# Shaping a nanobody to a KilA-N domain protein

Our target is a bacterial KilA-N domain-containing protein, and the sequence we use may represent just one domain of it.

Target sequence: MIRNWLRTRDTIEFLGLWESIHNSNFNPVEFDGFRKEAGANAFTLSPSQWINKTHAIGIVSKSGRYGGTFAHSDIALEFASWISAEFKLYLIQDYKRLKSDENSRLSLNWNLNREIAKIKGL

Our binder is a 115-residue nanobody, which starts as: QVQLVESGGGLVQAGGSLRLSCAASGFTFPIILTAWYRQAPGKEREWVAAIIIRYGITKYADSVKGRFTISRDNAKNTVYLQMNSLKPEDTAVYYCYVSDNDSYWGQGTQVTVSA

Computed backbone of the complex, before any changes:
């Protein structure tokens, strides 16, 4: 699952952008090498290869029974969206709902002020 | 068709400064990354500094942080490496590197730092 996610160019570009912004020790030439190879049928990339070569910090690997791959919340949301079309659609729709609610509150306040002005004129 | 022309190398005393230039031409795709590499005699080529062009973000190898500065003049399509506080260990052939969908290398310019 994670390896299929990591081999796509879109994933590598998202991770590269995130690390470029948040990580002063990020190795950009290793990132660029992976970016150019991504999407080829033979290309594979493990979390350990990504971390060790690029000095990435947005993903961490822990070994052992309770280990696994852990990620910054930005990256975890991107991964969840890649895995689940239902989650991706929900995230998009919730963003649109929040922006619509913001716009509706602004519009409601303007309409309310107009209605108050009408009442005072009476 | 793609051409990378390095200049600015030479002989300098330890503690001195040099500025390398790399003029890039002939690209039809957006440049993604530019970098400087170096190769000392008997050693493998290593990266030194890079610009991720789209984001305007610079990165440096630990060995040159605080001494070297990479920059770009977009109007001239030229990449620079300002090298200050040079050490004999910085002696190498310096290569300009440019990446779009492919990788392109310059022919190299010699930098020699004498004690």
């Amino acid at each position: 699952m994670i390896r299929n996610w990591l081999r796509t160019r879109d994933t590598i570009e998202f991770l590269g952008l995130w690390e470029s912004i948040h990580n002063s020790n990020f190795n950009p030439v290793e990132f660029d090498g992976f970016r150019k190879e991504a999407g080829a049928n033979a290309f594979t990339l493990s979390p350990s290869q990504w971390i060790n070569k690029t000095h990435a910090i947005g993903i961490v690997s822990k070994s052992g029974r309770y280990g696994g791959t852990f990620a910054h919340s930005d990256i975890a949301l991107e991964f969840a969206s890649w895995i689940s079309a239902e989650f991706k659609l929900y995230l998009i729709q919730d963003y649109k709902r929040l922006k619509s609610d913001e716009n509706s509150r602004l519009s409601l306040n303007w309409n309310l002020n107009r209605e108050i002005a009408k009442i005072k004129g009476l | 068709q793609v051409q990378l022309v390095e200049s600015g190398g030479g002989l300098v005393q330890a503690g001195g400064s040099l500025r390398l230039s790399c003029a890039a031409s002939g690209f039809t795709f957006p440049i993604i990354l530019t970098a400087w590499y170096r190769q000392a005699p008997g050693k493998e080529r290593e990266w030194v500094a890079a610009i991720i062009i789209r984001y305007g973000i610079t990165k440096y190898a630990d060995s040159v942080k605080g001494r070297f500065t990479i920059s770009r003049d977009n109007a001239k399509n030229t990449v620079y490496l300002q090298m200050n506080s040079l050490k004999p260990e910085d002696t190498a052939v310096y290569y300009c590197y440019v990446s779009d969908n492919d990788s392109y290398w310059g022919q190299g310019t010699q930098v020699t730092v004498s004690a």

We number both chains sequentially, without an antibody scheme. The site on the target has a helical stretch bearing R9, E13, L17, S20 and I21, a loop from N23 to N27, and another helical stretch bearing P28, V29, F31, D32, R35 and K36. At the outset, the nanobody's framework and CDR2 cover the target's P28 and V29, while CDR3 makes hydrogen bonds with its D32, R35 and K36.

The structures and effects we discuss all come from a structural model, so they are plausible predictions that no experiment has checked. Each round mutates the best design so far, which we call the working design.

## Round 1: Y55→I + N101→E

We begin with the binder's Y55, in CDR2, which rests against target L17, and its N101, in CDR3, which only grazes target K36.

Predicted affinity increases, and both mutations enter the working design. I55 keeps the contact with L17, E101 forms a salt bridge with target R9, and binder I57 now reaches target I21. The new charge pair is an appealing explanation, but we cannot divide the credit.

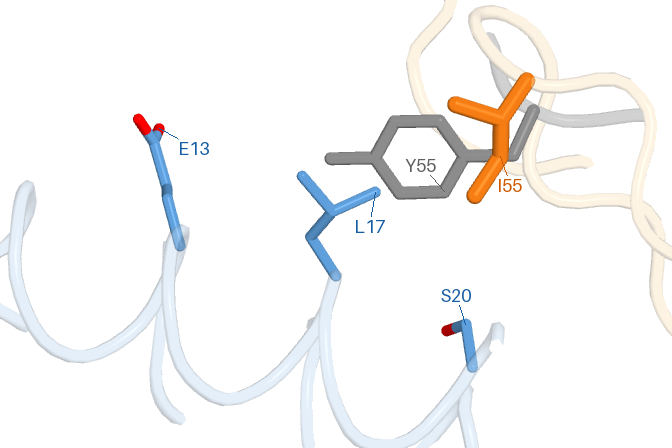
Y55→I beside target E13, L17 and S20, with the old side chain in gray, the new one in orange and the target's residues in blue. In every panel, a dashed line is a polar contact in that particular model; the text goes by what most predictions agree on, which may be fewer bonds.

## Round 2: E101→S + D102→W

Staying in CDR3, we change E101, the partner of target R9, and D102, whose backbone hydrogen-bonds to target K36.

Predicted affinity decreases sharply, and the pair is dropped. The model cannot place the binder reliably, so we have no new contacts to read. Removing two acids beside a basic patch may be costly, or the tryptophan may not fit.

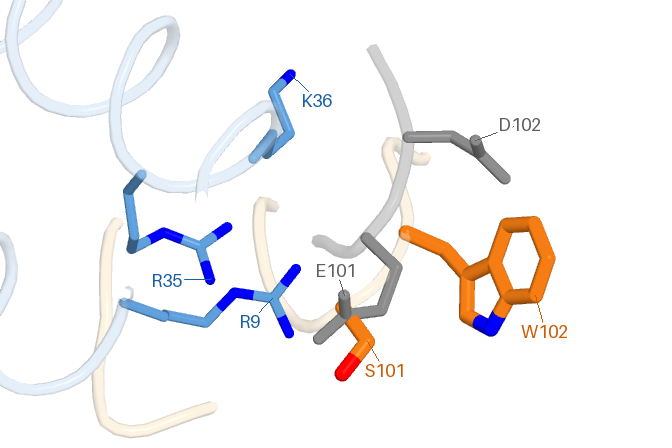
E101→S + D102→W with target R9, R35 and K36.

## Round 3: I32→N

Now to CDR1, where the binder's I32 lies against target R35.

This time predicted affinity increases, so N32 stays. The asparagine lies against the same arginine, and the contacts alone do not explain the gain.

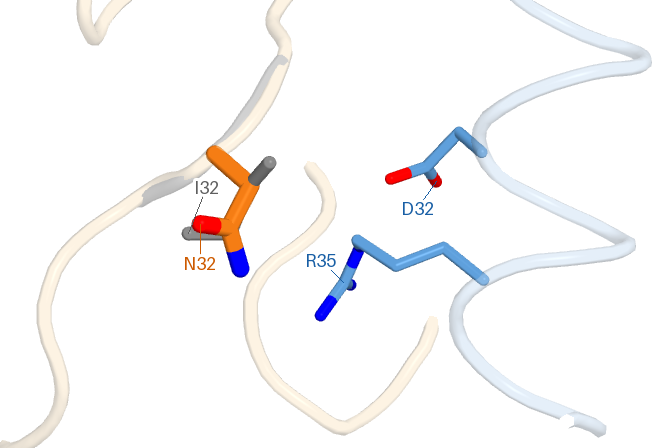
The binder's I32→N near target D32 and R35.

## Round 4: I52→D

The binder's I52, in CDR2, sits against the ring of target P28.

With aspartate here, predicted affinity decreases steeply, and we keep isoleucine. No trustworthy pose emerges. A proline ring offers a carboxylate nothing in return for shedding its water, which may be the difficulty.

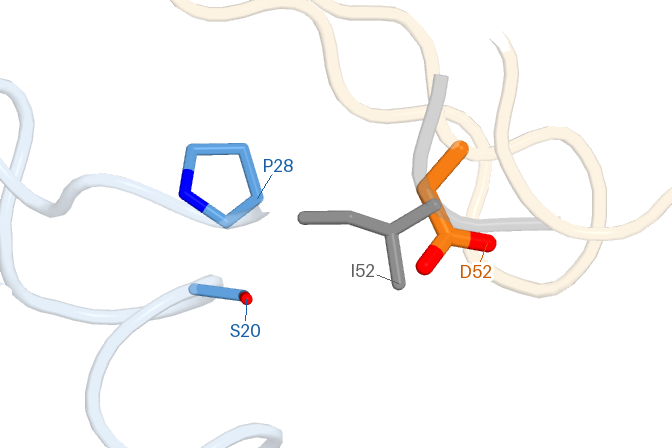
I52→D with target S20 and P28.

## Round 5: I52→D + S103→D

The same mutation of I52, over target P28, now comes with one at CDR3's S103, which hydrogen-bonds to target K36.

Predicted affinity decreases, though less than in round 4, and neither mutation is kept. Binder D52 and D103 form salt bridges with target R35 and K36, respectively. But D52 also approaches the target's acidic D32, and binder R54 approaches R35. The binder loses its contacts from I57 to I21, K65 to N25 and D100 to R35. Those losses and repulsions probably outweigh the bridges.

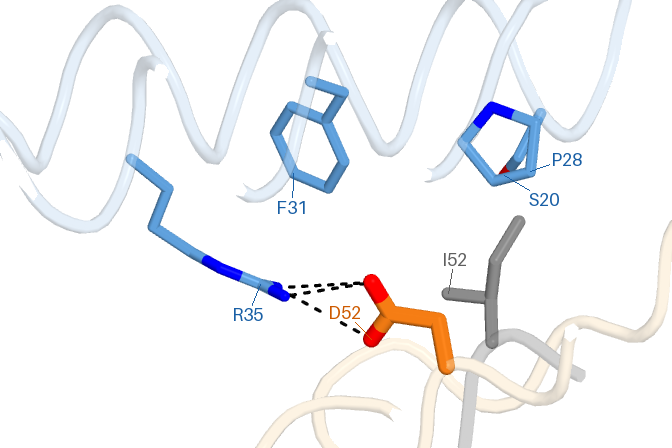
I52→D among target S20, P28, F31 and R35.

## Round 6: N32→Y + I53→V

Here the binder's N32 leans on target R35, while I53, in CDR2, has no lasting contact with the target.

We see an increase in predicted affinity and carry both forward. Y32 touches target F31 as well as R35, and V53 remains out of contact. An aromatic ring can lie against both phenylalanine and arginine, which may compensate for the binder's lost contacts from L33 to V29, K65 to N25 and E101 to R35.

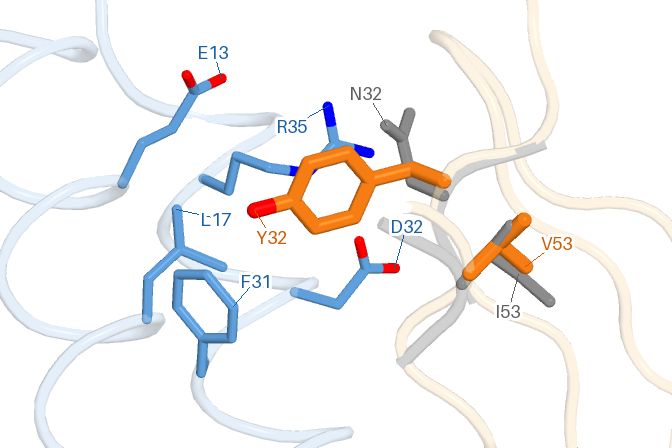
The binder's N32→Y + I53→V with target E13, L17, F31, D32 and R35.

## Round 7: R54→E + E101→S

In CDR2, the binder's R54 just brushes target L17, while over in CDR3, E101 pairs with target R9.

Predicted affinity decreases, so the working design stands. E54 still only brushes L17, and S101 merely skims target K36. Binder Y97 gains a hydrogen bond to target D32. Losing the R9 bridge is a likely cost, although the charge reversal at 54 could contribute.

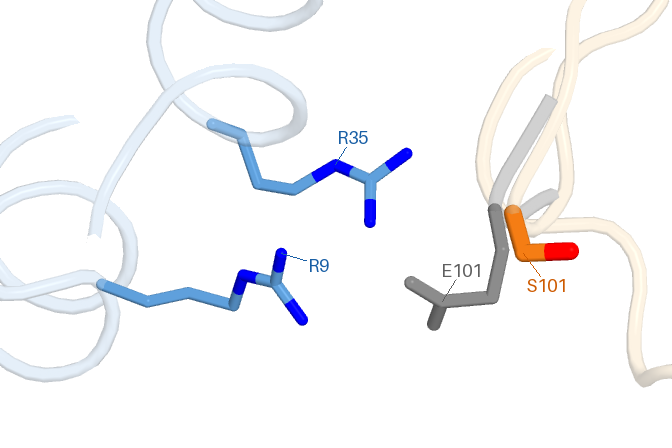
E101→S with target R9 and R35.

## Round 8: Y97→R + S99→E

Both of these CDR3 residues make hydrogen bonds: Y97 to target K36, and S99 to target D32 and K36.

The result is a large decrease in predicted affinity, and we discard the pair. The model settles on no convincing pose. Perhaps hydroxyls, which both donate and accept hydrogen bonds, suit this mixed-charge surface better than long charged side chains do.

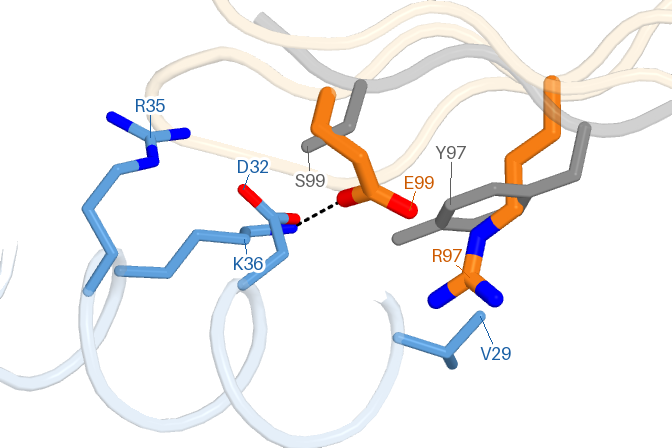
Y97→R + S99→E with target V29, D32, R35 and K36.

## Round 9: Y32→E + I52→W

Next we change the binder's Y32, which covers target F31 and R35, together with I52, over target P28.

Predicted affinity decreases greatly, and both are set aside. The binder's placement is too uncertain to interpret. Glutamate gives up the aromatic face and tryptophan may crowd the proline, but either could be responsible.

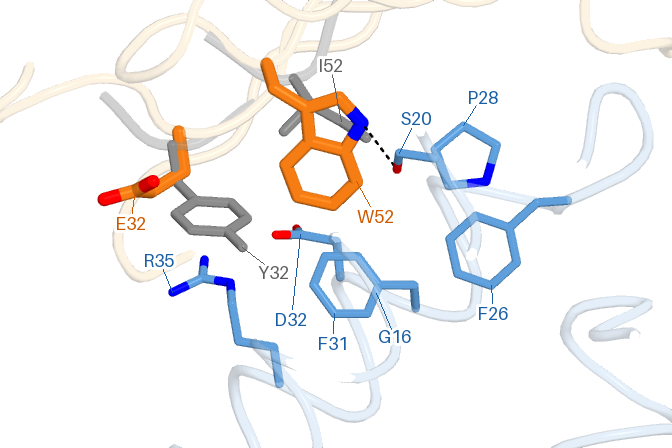
The binder's Y32→E + I52→W with target G16, S20, F26, P28, F31, D32 and R35.

## Round 10: I52→D

We revisit the binder's I52, still against target P28, now with Y32 and V53 in place.

Predicted affinity decreases, and isoleucine remains. D52 leaves P28 and makes only glancing contact with target S20 and F31. Binder L33 regains target V29, but Y32 loses F31, suggesting that position 52 also helps seat CDR1.

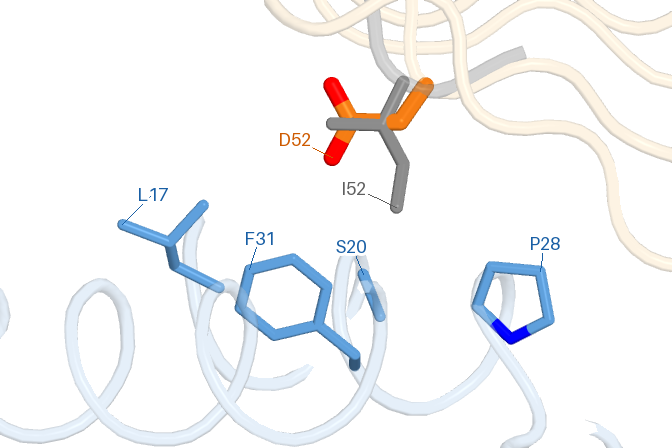
I52→D with target L17, S20, P28 and F31.

## Round 11: Y32→R + D102→S

The binder's Y32 lies on target F31 and R35, while D102 now has only a faint contact with target K36.

Together, these mutations decrease predicted affinity, and we keep neither. R32 bridges to target E13, but loses F31 and puts its positive charge against R35. S102 stays marginal, and binder K65 recovers its hydrogen bond to target N25. The repulsion and lost ring contact plausibly cost more than the bridge returns.

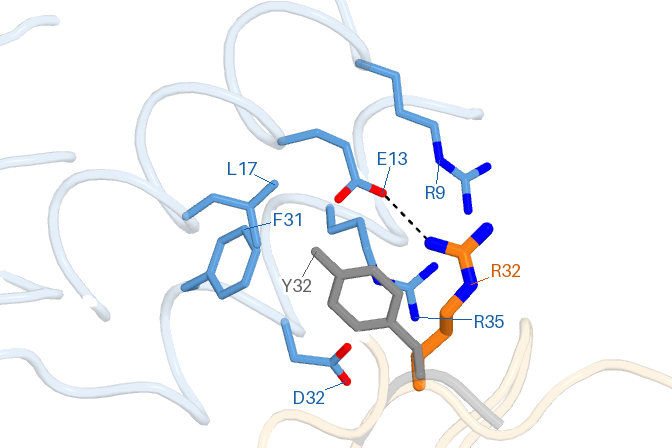
The binder's Y32→R with target R9, E13, L17, F31, D32 and R35.

## Round 12: Y32→N

This mutation returns the binder's Y32, on target F31 and R35, to asparagine while leaving V53 alone.

Predicted affinity decreases, so tyrosine stays. N32 touches R35 but no longer F31. We have now isolated one half of round 6: tyrosine helps in its own right, probably by reaching that phenylalanine.

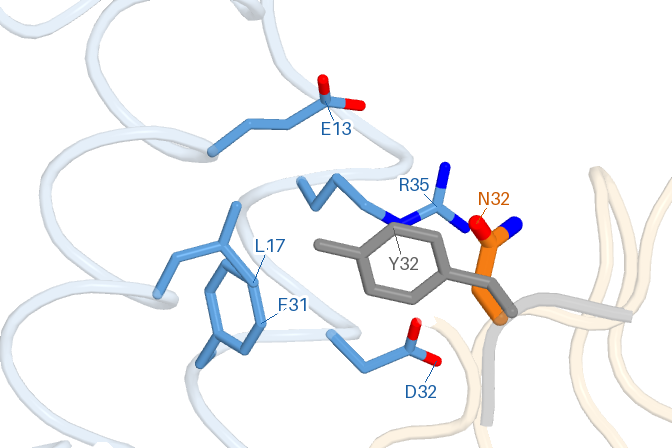
The binder's Y32→N with target E13, L17, F31, D32 and R35.

## Round 13: Y32→W + I55→N

Again we change the binder's Y32, on target F31 and R35, this time with I55, which rests on target L17.

The pair increases predicted affinity and joins the working design. W32 spreads across target E13, L17, F31 and R35. N55 trades L17 for a hydrogen bond to target S20, and binder L33 shifts from target P28 to V29. The larger ring may take over covering L17 while position 55 serves a polar partner, though neither mutation is tested alone.

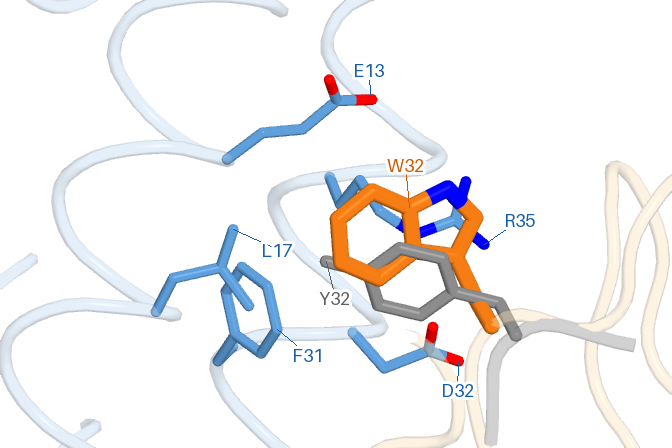
The binder's Y32→W with target E13, L17, F31, D32 and R35.

## Round 14: I52→D + S103→D

With W32 and N55 present, we repeat the mutations of I52, on target P28, and S103, hydrogen-bonded to target K36.

A large decrease in predicted affinity follows, and the working design is unchanged. D103 bridges to K36 and binder L33 regains P28, but D52 has no stable partner and N55 loses target S20. The bridge apparently cannot make up for a loosened CDR2.

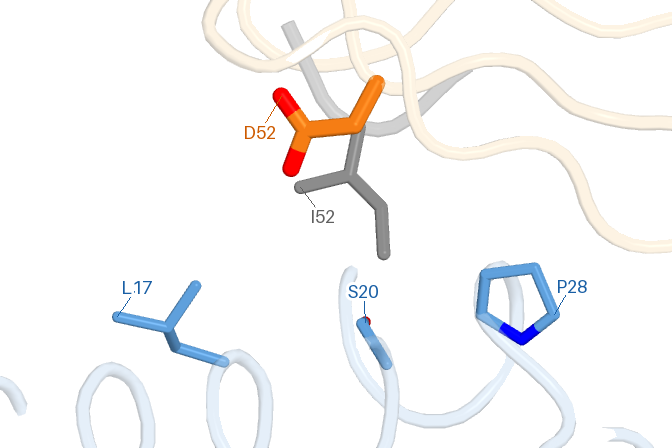
I52→D with target L17, S20 and P28.

## Round 15: W32→N + S103→D

The binder's W32 spans target E13, L17, F31 and R35, and S103 hydrogen-bonds to target K36.

Predicted affinity decreases markedly, so we retain both original residues. D103 again bridges to K36, while N32 makes no consistent contact. Losing the tryptophan's broad footprint is the likelier cause, in line with round 12.

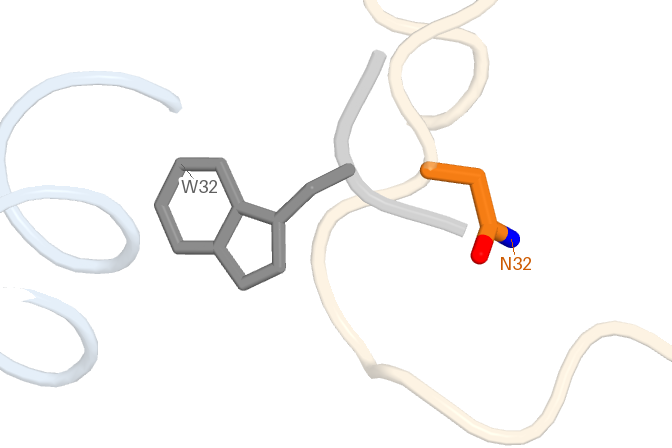
The binder's W32→N, with the old binder laid onto the new pose and no target residue close enough to draw.

## Round 16: I52→D + T58→P

Both positions are in CDR2, where I52 touches target P28 and T58 has no regular partner on the target.

Predicted affinity decreases substantially, and the pair is dropped. D52 touches and hydrogen-bonds to target S20, while P58 stays out of contact. Binder R54 gains target L17 and the E13 backbone, and L33 gains P28. However, W32 loses L17 and F31, and I57 loses S20. The aspartate, the proline's backbone constraint, or both may be rearranging the loops.

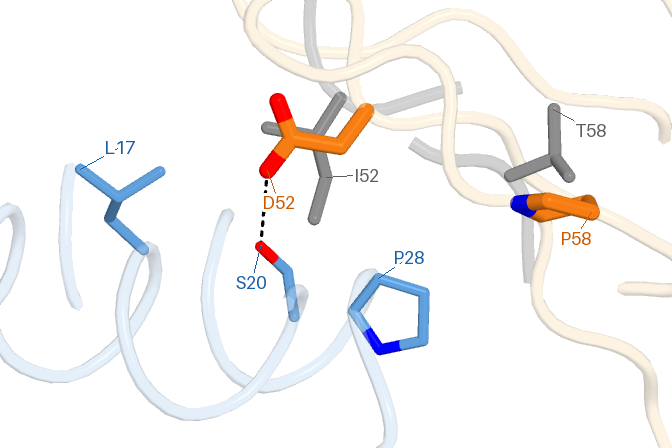
I52→D + T58→P with target L17, S20 and P28.

## What this target wants

The best design overall comes from round 13 and carries I32→W + I53→V + Y55→N + N101→E. Its predicted affinity is far above that of the start, and its modelled interface is confident.

Final sequence: QVQLVESGGGLVQAGGSLRLSCAASGFTFPIWLTAWYRQAPGKEREWVAAIIVRNGITKYADSVKGRFTISRDNAKNTVYLQMNSLKPEDTAVYYCYVSDEDSYWGQGTQVTVSA

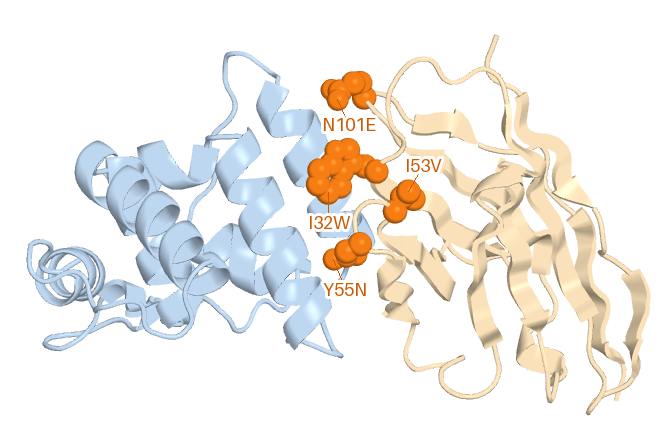
The whole final complex, with the target in pale blue, the binder in pale orange and the side chains that differ from the start as orange spheres.

The predictions favor a large aromatic at binder position 32, reaching target F31 and R35 and, with tryptophan, E13 and L17. Greasiness alone does not account for this, since asparagine outperforms isoleucine there. They also favor keeping the nonpolar I52 over target P28, within a cover for P28 and V29 completed by binder L33, Y37, W47 and A50, which go untested.

Around that center, the preferred design hydrogen-bonds to target S20 through N55 and K59, with I57 against target S20 and I21. In CDR3, it keeps the hydroxyls of Y97, S99 and S103 for target K36, and the acidic E101 for target R9 and R35.

The predictions argue most consistently against aspartate at binder position 52. Charges at binder positions 32, 97 and 99, and removal of the acid at 101, also fare poorly, though only in paired mutations. On this modelled surface, a new salt bridge is a poor trade when it comes with lost packing at P28 or F31.